# Point mutations in a minibinder against an HTH cro/C1-type domain

The starting design was a 74-residue helical minibinder set against an HTH cro/C1-type domain-containing protein from a termite gut metagenome. The target sequence used may be just one domain of that protein.

Target sequence: MKKGKKEIDLYISNVMTKKRLERGWTQTQIALYMGVSVVFINAVQNRNKPDHLNVYHINLLAEIFNCSPREFLPETPILEK

Starting design: SGLTDEEIEIVIEATRKYRNDPSFRKILDLAREADAKKRRKLLKILLAVARDAIINGDETGIEDAAERAAKIVQ

Backbone model:
């Protein structure tokens, strides 16, 4: 049974989107740099899909964006109900 | 970008398989940092290498492709 996305996972995807837009990159470009499908990039940004960026993806994005992996995580924990 | 959806998928598959190859990675890094005009040329090099490796099973051109890519960005 598939559920919607956890808030921490959506937060991380939103950081990816922000950094991509700052550089003027398309979703296809980030998919290409990561070696993942464009469908996957779209899915991780969709609150209603359970798809998410894992720790390996975060580390890879940090390399791609030339930043600390820490930038993908919130300063304080996100609490779920 | 100048690449079709099918061509993009070939490059994506090559990126997944060869991201740790130093020569392939060099081409990717150059494409990521290049301006749009140079990036179009670099993506065509990536596509040619990706076709050879993924479709034809021929990885022998990756180093030469990295050398060509480096000359594009000087």

Nothing was measured at the bench: all structures and effects on binding were computed.

The binder's first helix lay along the target from Thr28 to Val36, where a helix runs into a loop, and touched it through Ile8, Val11, Ile12, Thr15 and Arg16. Just past that first helix, binder Arg19 reached target Met34, Tyr56 and Leu60. From the second helix, Arg25 formed a salt bridge with target Glu63, and Arg32 lay against target Trp25, Tyr33 and Ile64. The third helix brought Leu43 up to target Leu32. Each mutant was made from the best design so far and compared with it.

## Ile12Leu

Binder Ile12, in the first helix, nestled among target Ala31, Leu32, Gly35 and Val36. Following its mutation to leucine, predicted binding to the target was sharply reduced.

The mutant could not be placed on the target with confidence, so there were no new contacts to read. Leucine has the same volume as isoleucine but branches one carbon farther from the backbone, which suggests that this spot depended on shape as well as hydrophobicity. Ile12 was kept.

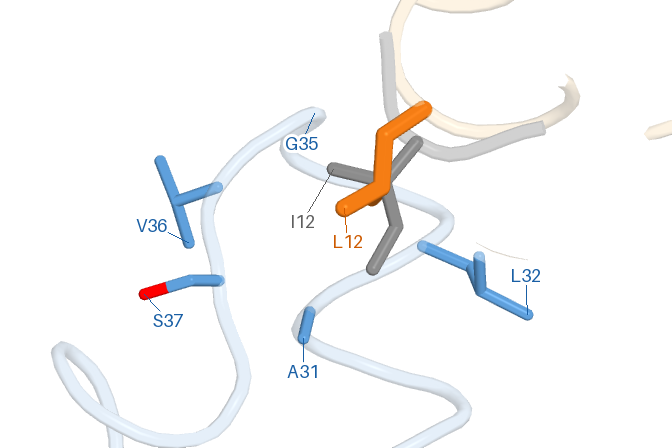
Ile12Leu, with the old side chain in gray, the new one in orange, and target Ala31, Leu32, Gly35, Val36 and Ser37 in blue. Dashes in these pictures mark polar contacts in a single prediction; the discussion ignores those that don't recur across predictions.

## Ala31Gly

The binder's own Ala31, in the second helix, only grazed target Tyr33. With glycine swapped in, the design ended up a weaker binder in the prediction.

Gly31 made a backbone hydrogen bond to target Tyr33, but this evidently did not make up for the missing methyl group. Glycine offers an aromatic ring little surface and tends to loosen helices, and either could have contributed. The mutation was dropped.

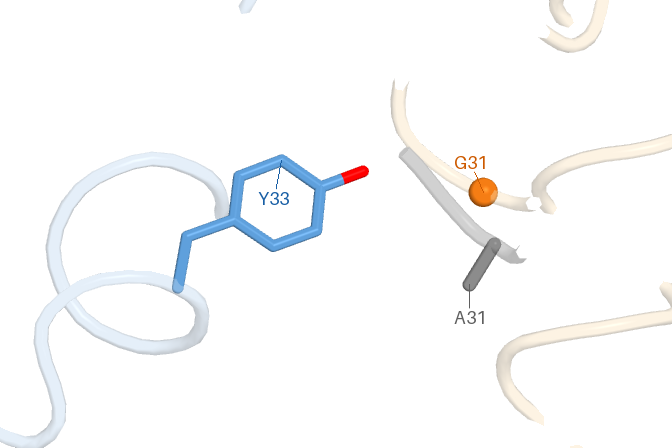
Ala31Gly beside target Tyr33.

## Arg19Trp

Arg19, in the loop after the binder's first helix, hydrogen-bonded to target Tyr56 and the backbone of target Met34, and rested on target Leu60. According to the prediction, tryptophan here made the binder far worse at holding the target.

No reliable bound arrangement emerged. A rigid indole with a single donor probably could not replace a flexible side chain whose tip donates hydrogen bonds in several directions. Arginine stayed.

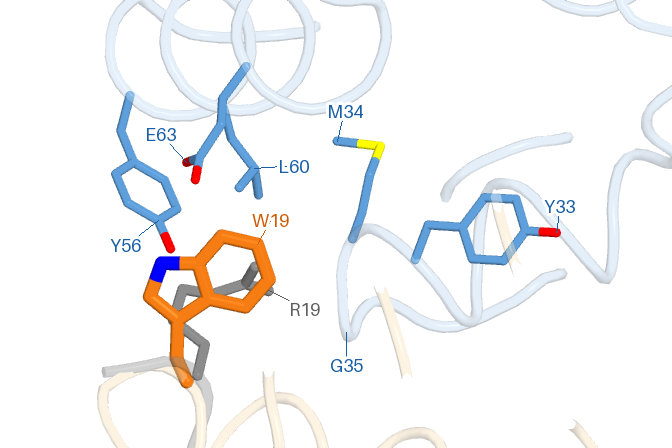
Arg19Trp with target Tyr33, Met34, Gly35, Tyr56, Leu60 and Glu63.

## Leu43Ala

Leu43, in the binder's third helix, leaned on target Leu32, as binder Val11 and Ile12 also did. The computed effect of shortening it to alanine was unfavorable for binding.

Ala43 had no lasting contact with the target. A methyl group was presumably too short to complete the hydrophobic cover around target Leu32, and the mutation was not kept.

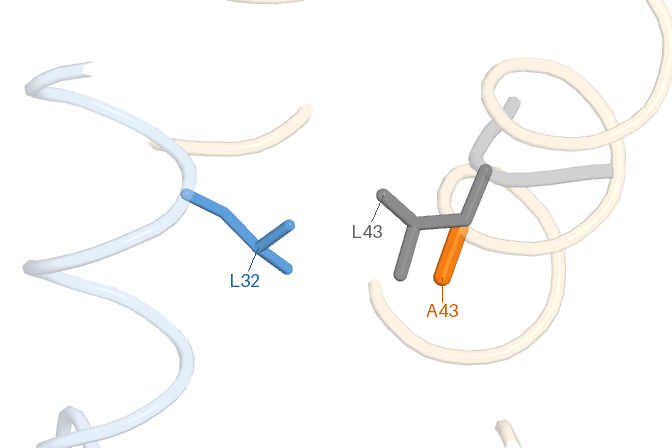
Leu43Ala next to target Leu32.

## Arg32Leu

Binder Arg32 stretched from the second helix across target Trp25, Tyr33 and Ile64, and hydrogen-bonded to the backbone of that isoleucine. Following the change to leucine, modelled binding fell steeply.

The prediction gave no trustworthy placement for this mutant. Although the target patch is largely hydrophobic, leucine likely lacked the reach to span it, and it has no flat, charged group to lay against aromatic rings. The starting design remained the best so far.

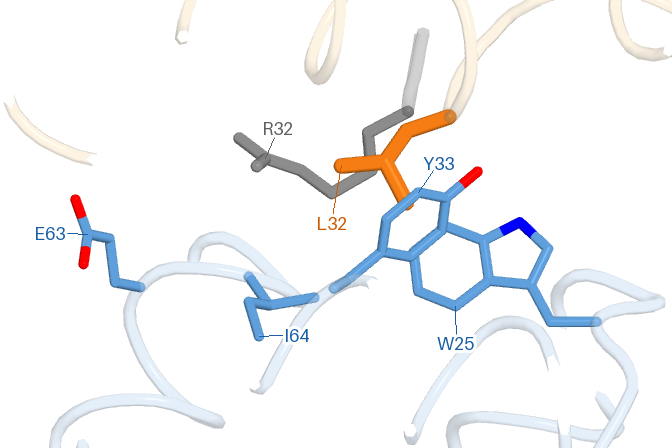
Arg32Leu with target Trp25, Tyr33, Glu63 and Ile64.

## Ala31Val

This mutation enlarged binder Ala31, the second-helix residue that just brushed target Tyr33. With valine swapped in, the design came out as a stronger predicted binder.

Val31 settled against the tyrosine, turning a marginal touch into real packing. Glycine, alanine and valine thus ranked in order of size, consistent with a benefit from more nonpolar surface against the ring. Ala31Val was carried forward, and this mutant became the best design so far.

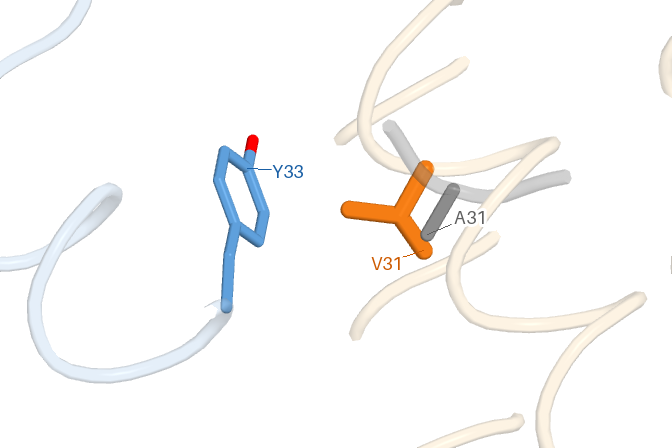
Ala31Val beside target Tyr33.

## Arg32Ile

In the Val31 design, binder Arg32 still lay across target Trp25, Tyr33 and Ile64. The prediction was that isoleucine in its place left the binder much less able to hold the target.

Ile32 kept contact with target Trp25 and Tyr33 but not Ile64, and the neighboring binder Val31 lost its packing against target Tyr33. As with leucine, a shorter, uncharged side chain seemed unable to serve the whole patch. The mutation was discarded.

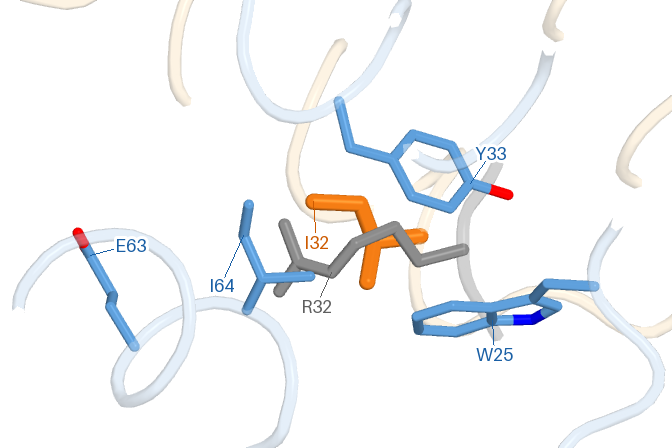
Arg32Ile with target Trp25, Tyr33, Glu63 and Ile64.

## Tyr18His

Tyr18, at the end of the binder's first helix, had no persistent contact with the target. Replacing it with histidine had essentially no computed effect on binding.

His18 did not engage the target either. Next door, binder Arg19 moved its backbone hydrogen bond from target Met34 to target Tyr33, apparently an even trade. With nothing gained, Tyr18 was retained.

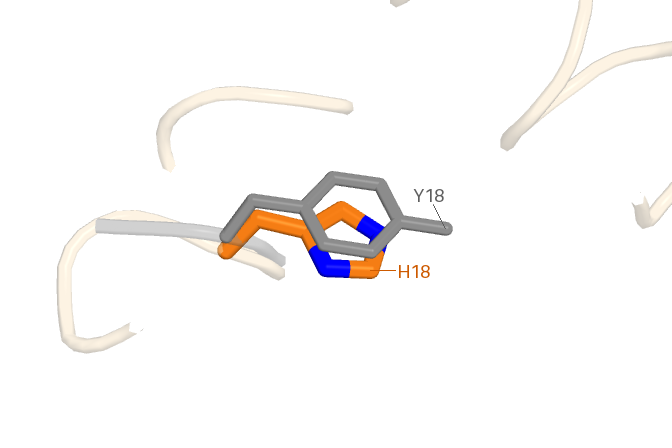
Tyr18His, with no target residue near enough to be drawn.

## Ile8Val

Binder Ile8, early in the first helix, rested against target Thr28. Following its mutation to valine, predicted binding was about the same.

Val8 rested on the same threonine. Valine keeps isoleucine's branch next to the backbone and is only one carbon smaller, so that carbon probably added little at this edge of the interface. The mutation was not carried forward.

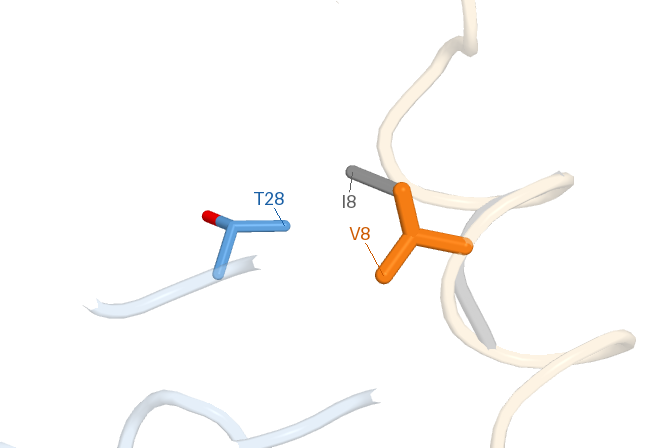
Ile8Val next to target Thr28.

## Arg39Leu

Arg39, in the binder's third helix, made glancing contact with target Gln29 and Tyr33. Swapping in leucine gave a design that was expected to bind more weakly.

Leu39 brushed only target Gln29, and binder Arg32 lost its packing against target Ile64. A long, positively charged side chain may have suited these polar neighbors better, and part of the cost may have come indirectly through Arg32. Arg39 stayed.

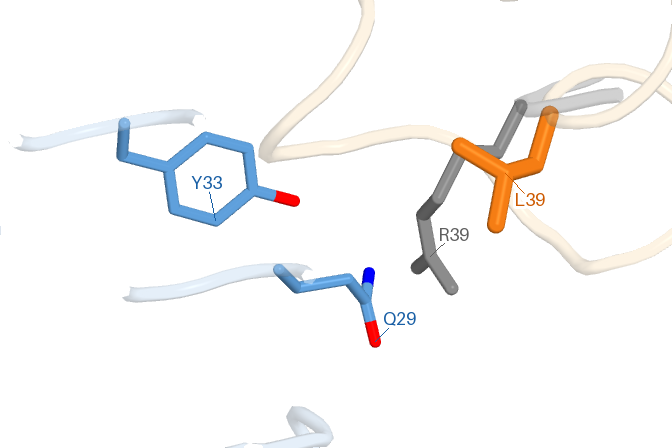
Arg39Leu with target Gln29 and Tyr33.

## Arg16His

In the best design so far, Arg16 of the first helix hydrogen-bonded to the backbone of target Gly35. According to the prediction, histidine made the binder neither clearly better nor worse at holding the target.

His16 lay against target Gly35 without the hydrogen bond. Glycine leaves the backbone exposed, and a flat ring resting there may have been worth about as much as the lost bond. Arg16 was left in place.

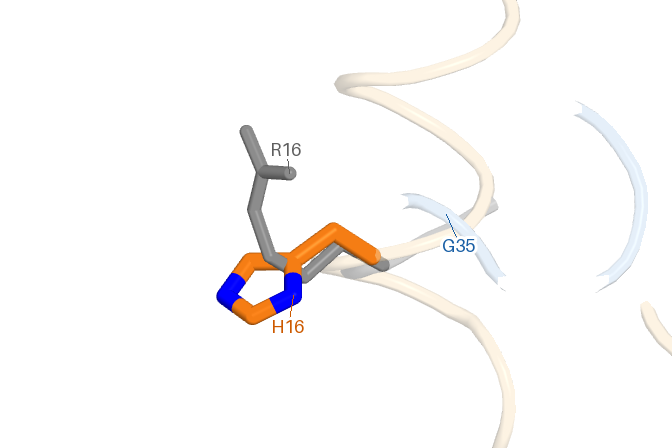
Arg16His beside target Gly35.

## Ile12Met

Methionine replaced binder Ile12, the first-helix residue seated among target Ala31, Leu32, Gly35 and Val36. Its predicted effect on binding was strongly unfavorable.

The model found no convincing way to seat the mutant. Methionine and leucine are both hydrophobic, yet neither branches at the beta carbon, so the site where the target's helix ends probably needed isoleucine's bulk close to the binder backbone. Ile12 was kept.

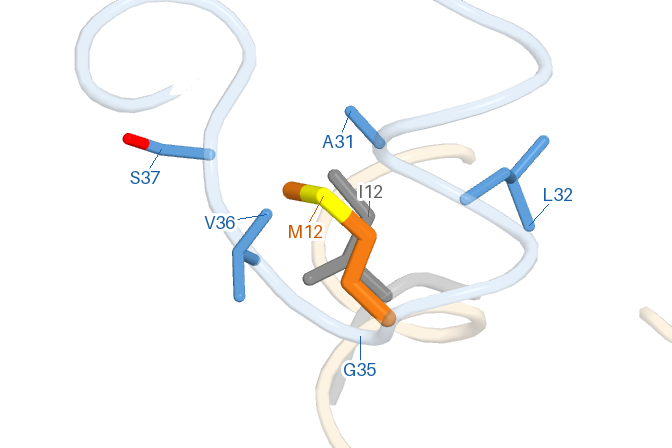
Ile12Met with target Ala31, Leu32, Gly35, Val36 and Ser37.

## Arg19Lys

This mutation put lysine at binder loop residue Arg19, which hydrogen-bonded to the target's Met34 backbone and Tyr56 while lying on its Leu60. Following the change, computed binding was greatly reduced.

Lys19 only skimmed target Tyr56, with the hydrogen bonds gone, and binder Arg32 came away from target Ile64. Positive charge alone was evidently not enough. Together with the tryptophan result, this pointed to a need for arginine's guanidinium group and its spread of donors. The mutation was dropped.

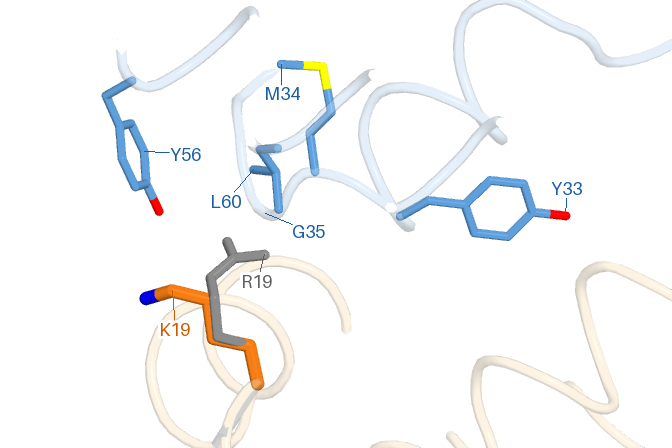
Arg19Lys with target Tyr33, Met34, Gly35, Tyr56 and Leu60.

## Arg32Pro

Binder Arg32, in the second helix, covered target Trp25, Tyr33 and Ile64. With proline swapped in, the design ended up a far weaker binder by prediction.

Its position on the target was too uncertain to interpret. Proline lacks arginine's reach and charge, as the other replacements here did, and with no backbone NH it may also have disturbed the helix. Arginine was retained.

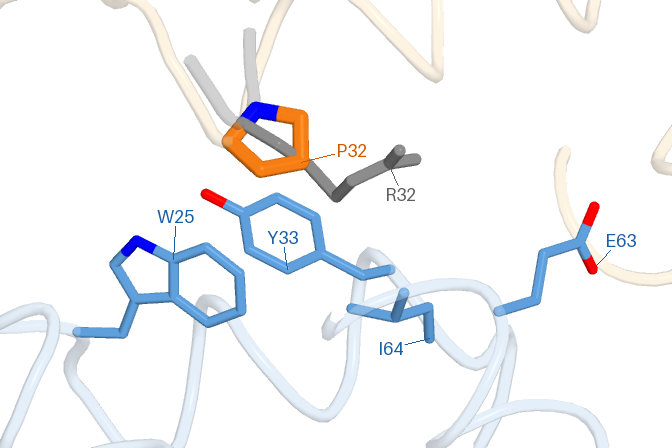
Arg32Pro with target Trp25, Tyr33, Glu63 and Ile64.

## Arg16Thr

Threonine took the place of binder Arg16, the first-helix residue hydrogen-bonded to the backbone of target Gly35. According to the model, this made the binder much worse at holding the target.

Thr16 still hydrogen-bonded to that backbone, so the contacts did not explain the loss, particularly as histidine had managed without the bond. One possibility is that a short, beta-branched residue suited this turn of helix less well than arginine or histidine. The mutation was not kept.

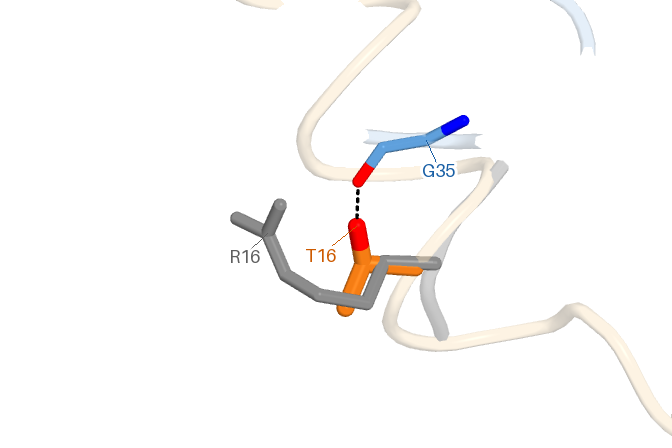
Arg16Thr beside target Gly35.

## Arg32Leu

Leucine was tried again at binder Arg32, now with Val31 beside it and the arginine lying over target Trp25, Tyr33 and Ile64. The modelled effect on binding was heavily unfavorable.

Once more, no dependable complex was obtained. Having valine next door apparently could not compensate for losing the long, charged side chain, and the best design so far was unchanged.

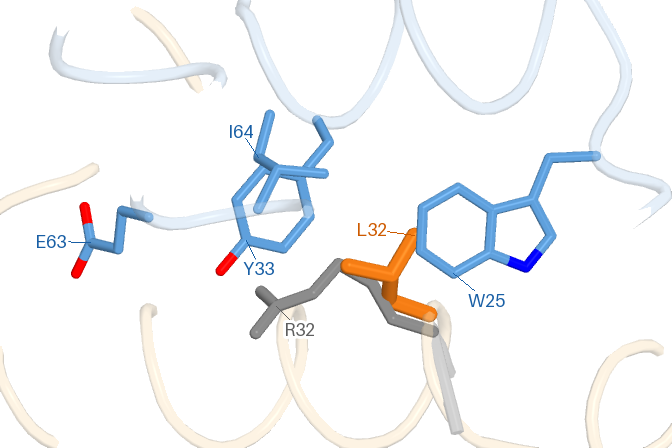
Arg32Leu shown against target Trp25, Tyr33, Glu63 and Ile64.

## Asp29Arg

Asp29, in the binder's second helix, made no sustained contact with the target. Following its mutation to arginine, which reversed the charge, predicted binding was enhanced.

Arg29 made no sustained contact either, but binder Arg19 now packed against target Tyr56 as well as hydrogen-bonding to it. The contacts did not show how the two changes were linked. Arginine favors helices more than aspartate does and may have steadied this one, or its charge may have suited a target face that includes Glu63. Asp29Arg joined Ala31Val in the best design so far.

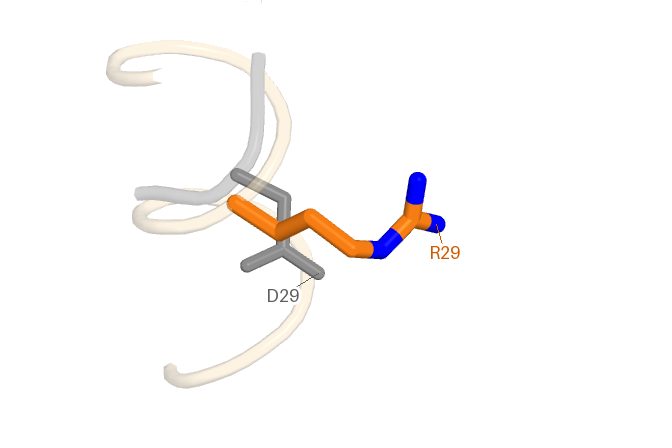
Asp29Arg, with no target residue close enough to appear.

## Arg39Lys

In the updated design, third-helix Arg39 lightly touched target Trp25, Gln29 and Tyr33. With lysine swapped in, the mutant was predicted to bind much like the best design so far.

Lys39 formed a hydrogen bond to target Tyr33, with no clear net benefit. Since lysine was tolerated and leucine was not, this position seemed to prefer a long, positive side chain without needing arginine specifically. The mutation was not adopted.

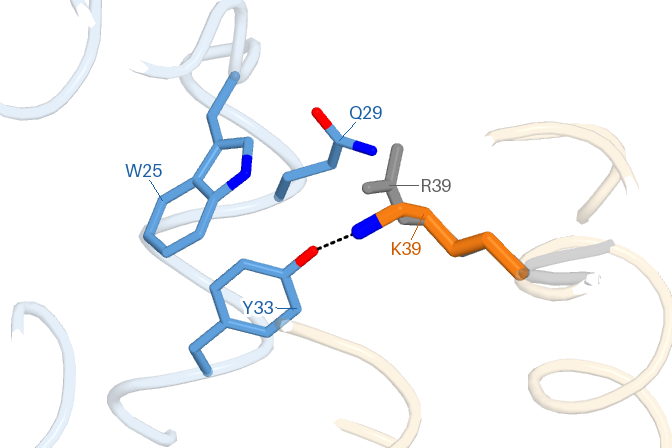
Arg39Lys with target Trp25, Gln29 and Tyr33.

## Arg51Lys

Arg51, farther along the binder's third helix, had no regular contact with the target. The predicted effect of lysine here was essentially null.

Lys51 also stayed clear of the target. A change that preserved the charge away from the interface presumably left the binding surface as it was, and Arg51 was kept.

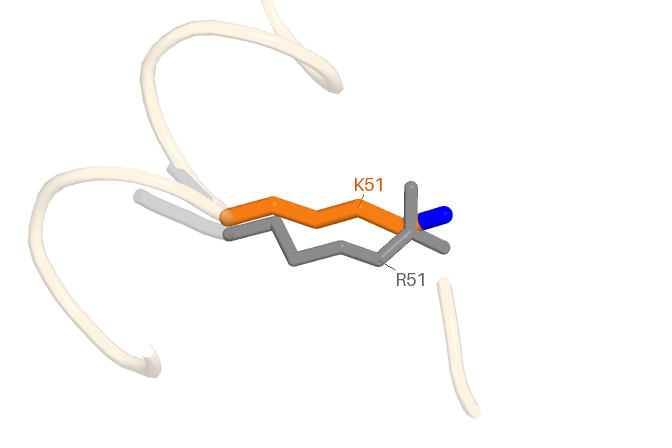
Arg51Lys, with no target residue within drawing range.

## The resulting design

The best design overall carried Ala31Val and Asp29Arg. It was predicted to bind far better than the starting design, and its interface was modelled with confidence.

Final design: SGLTDEEIEIVIEATRKYRNDPSFRKILRLVREADAKKRRKLLKILLAVARDAIINGDETGIEDAAERAAKIVQ

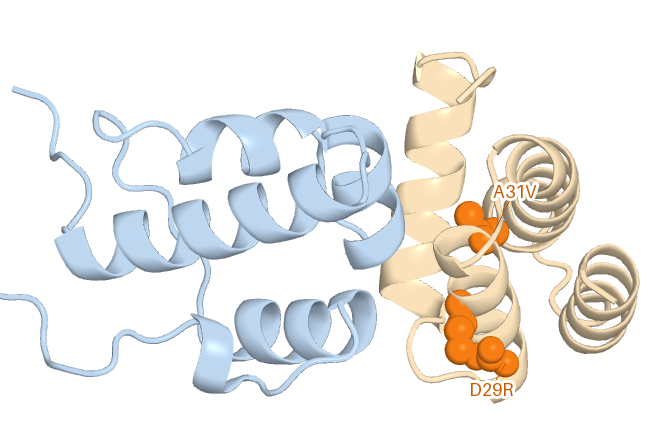
The whole final complex, with the target in pale blue, the binder in pale orange, and the changed side chains, Val31 and Arg29, as orange spheres.

## What this target wants from a binder

The predictions favored an interface built on binder Ile12, Arg19 and Arg32. Position 12 called for isoleucine's shape against target Ala31, Leu32, Gly35 and Val36. Position 19 called for arginine, hydrogen-bonding to the target's Met34 backbone and Tyr56. Position 32 also called for arginine, spanning target Trp25, Tyr33 and Ile64. Every replacement tried at these positions carried a large predicted cost, even the conservative Ile12Leu and Arg19Lys.

Around them, the predictions favored valine at binder position 31 against target Tyr33, leucine at 43 against target Leu32, and arginine over aspartate at 29, off the contact surface. They accepted isoleucine or valine at 8, arginine or histidine at 16, and arginine or lysine at 39. Binder Val11 and Thr15 on target Leu32, and the salt bridge from binder Arg25 to target Glu63, were present at both start and finish but were never tested.

The changes to avoid, by these predictions, were trimming side chains at 31 or 43, placing threonine at 16, and exchanging the arginines at 19, 32 or 39 for hydrophobic residues, even where the target surface is itself largely nonpolar.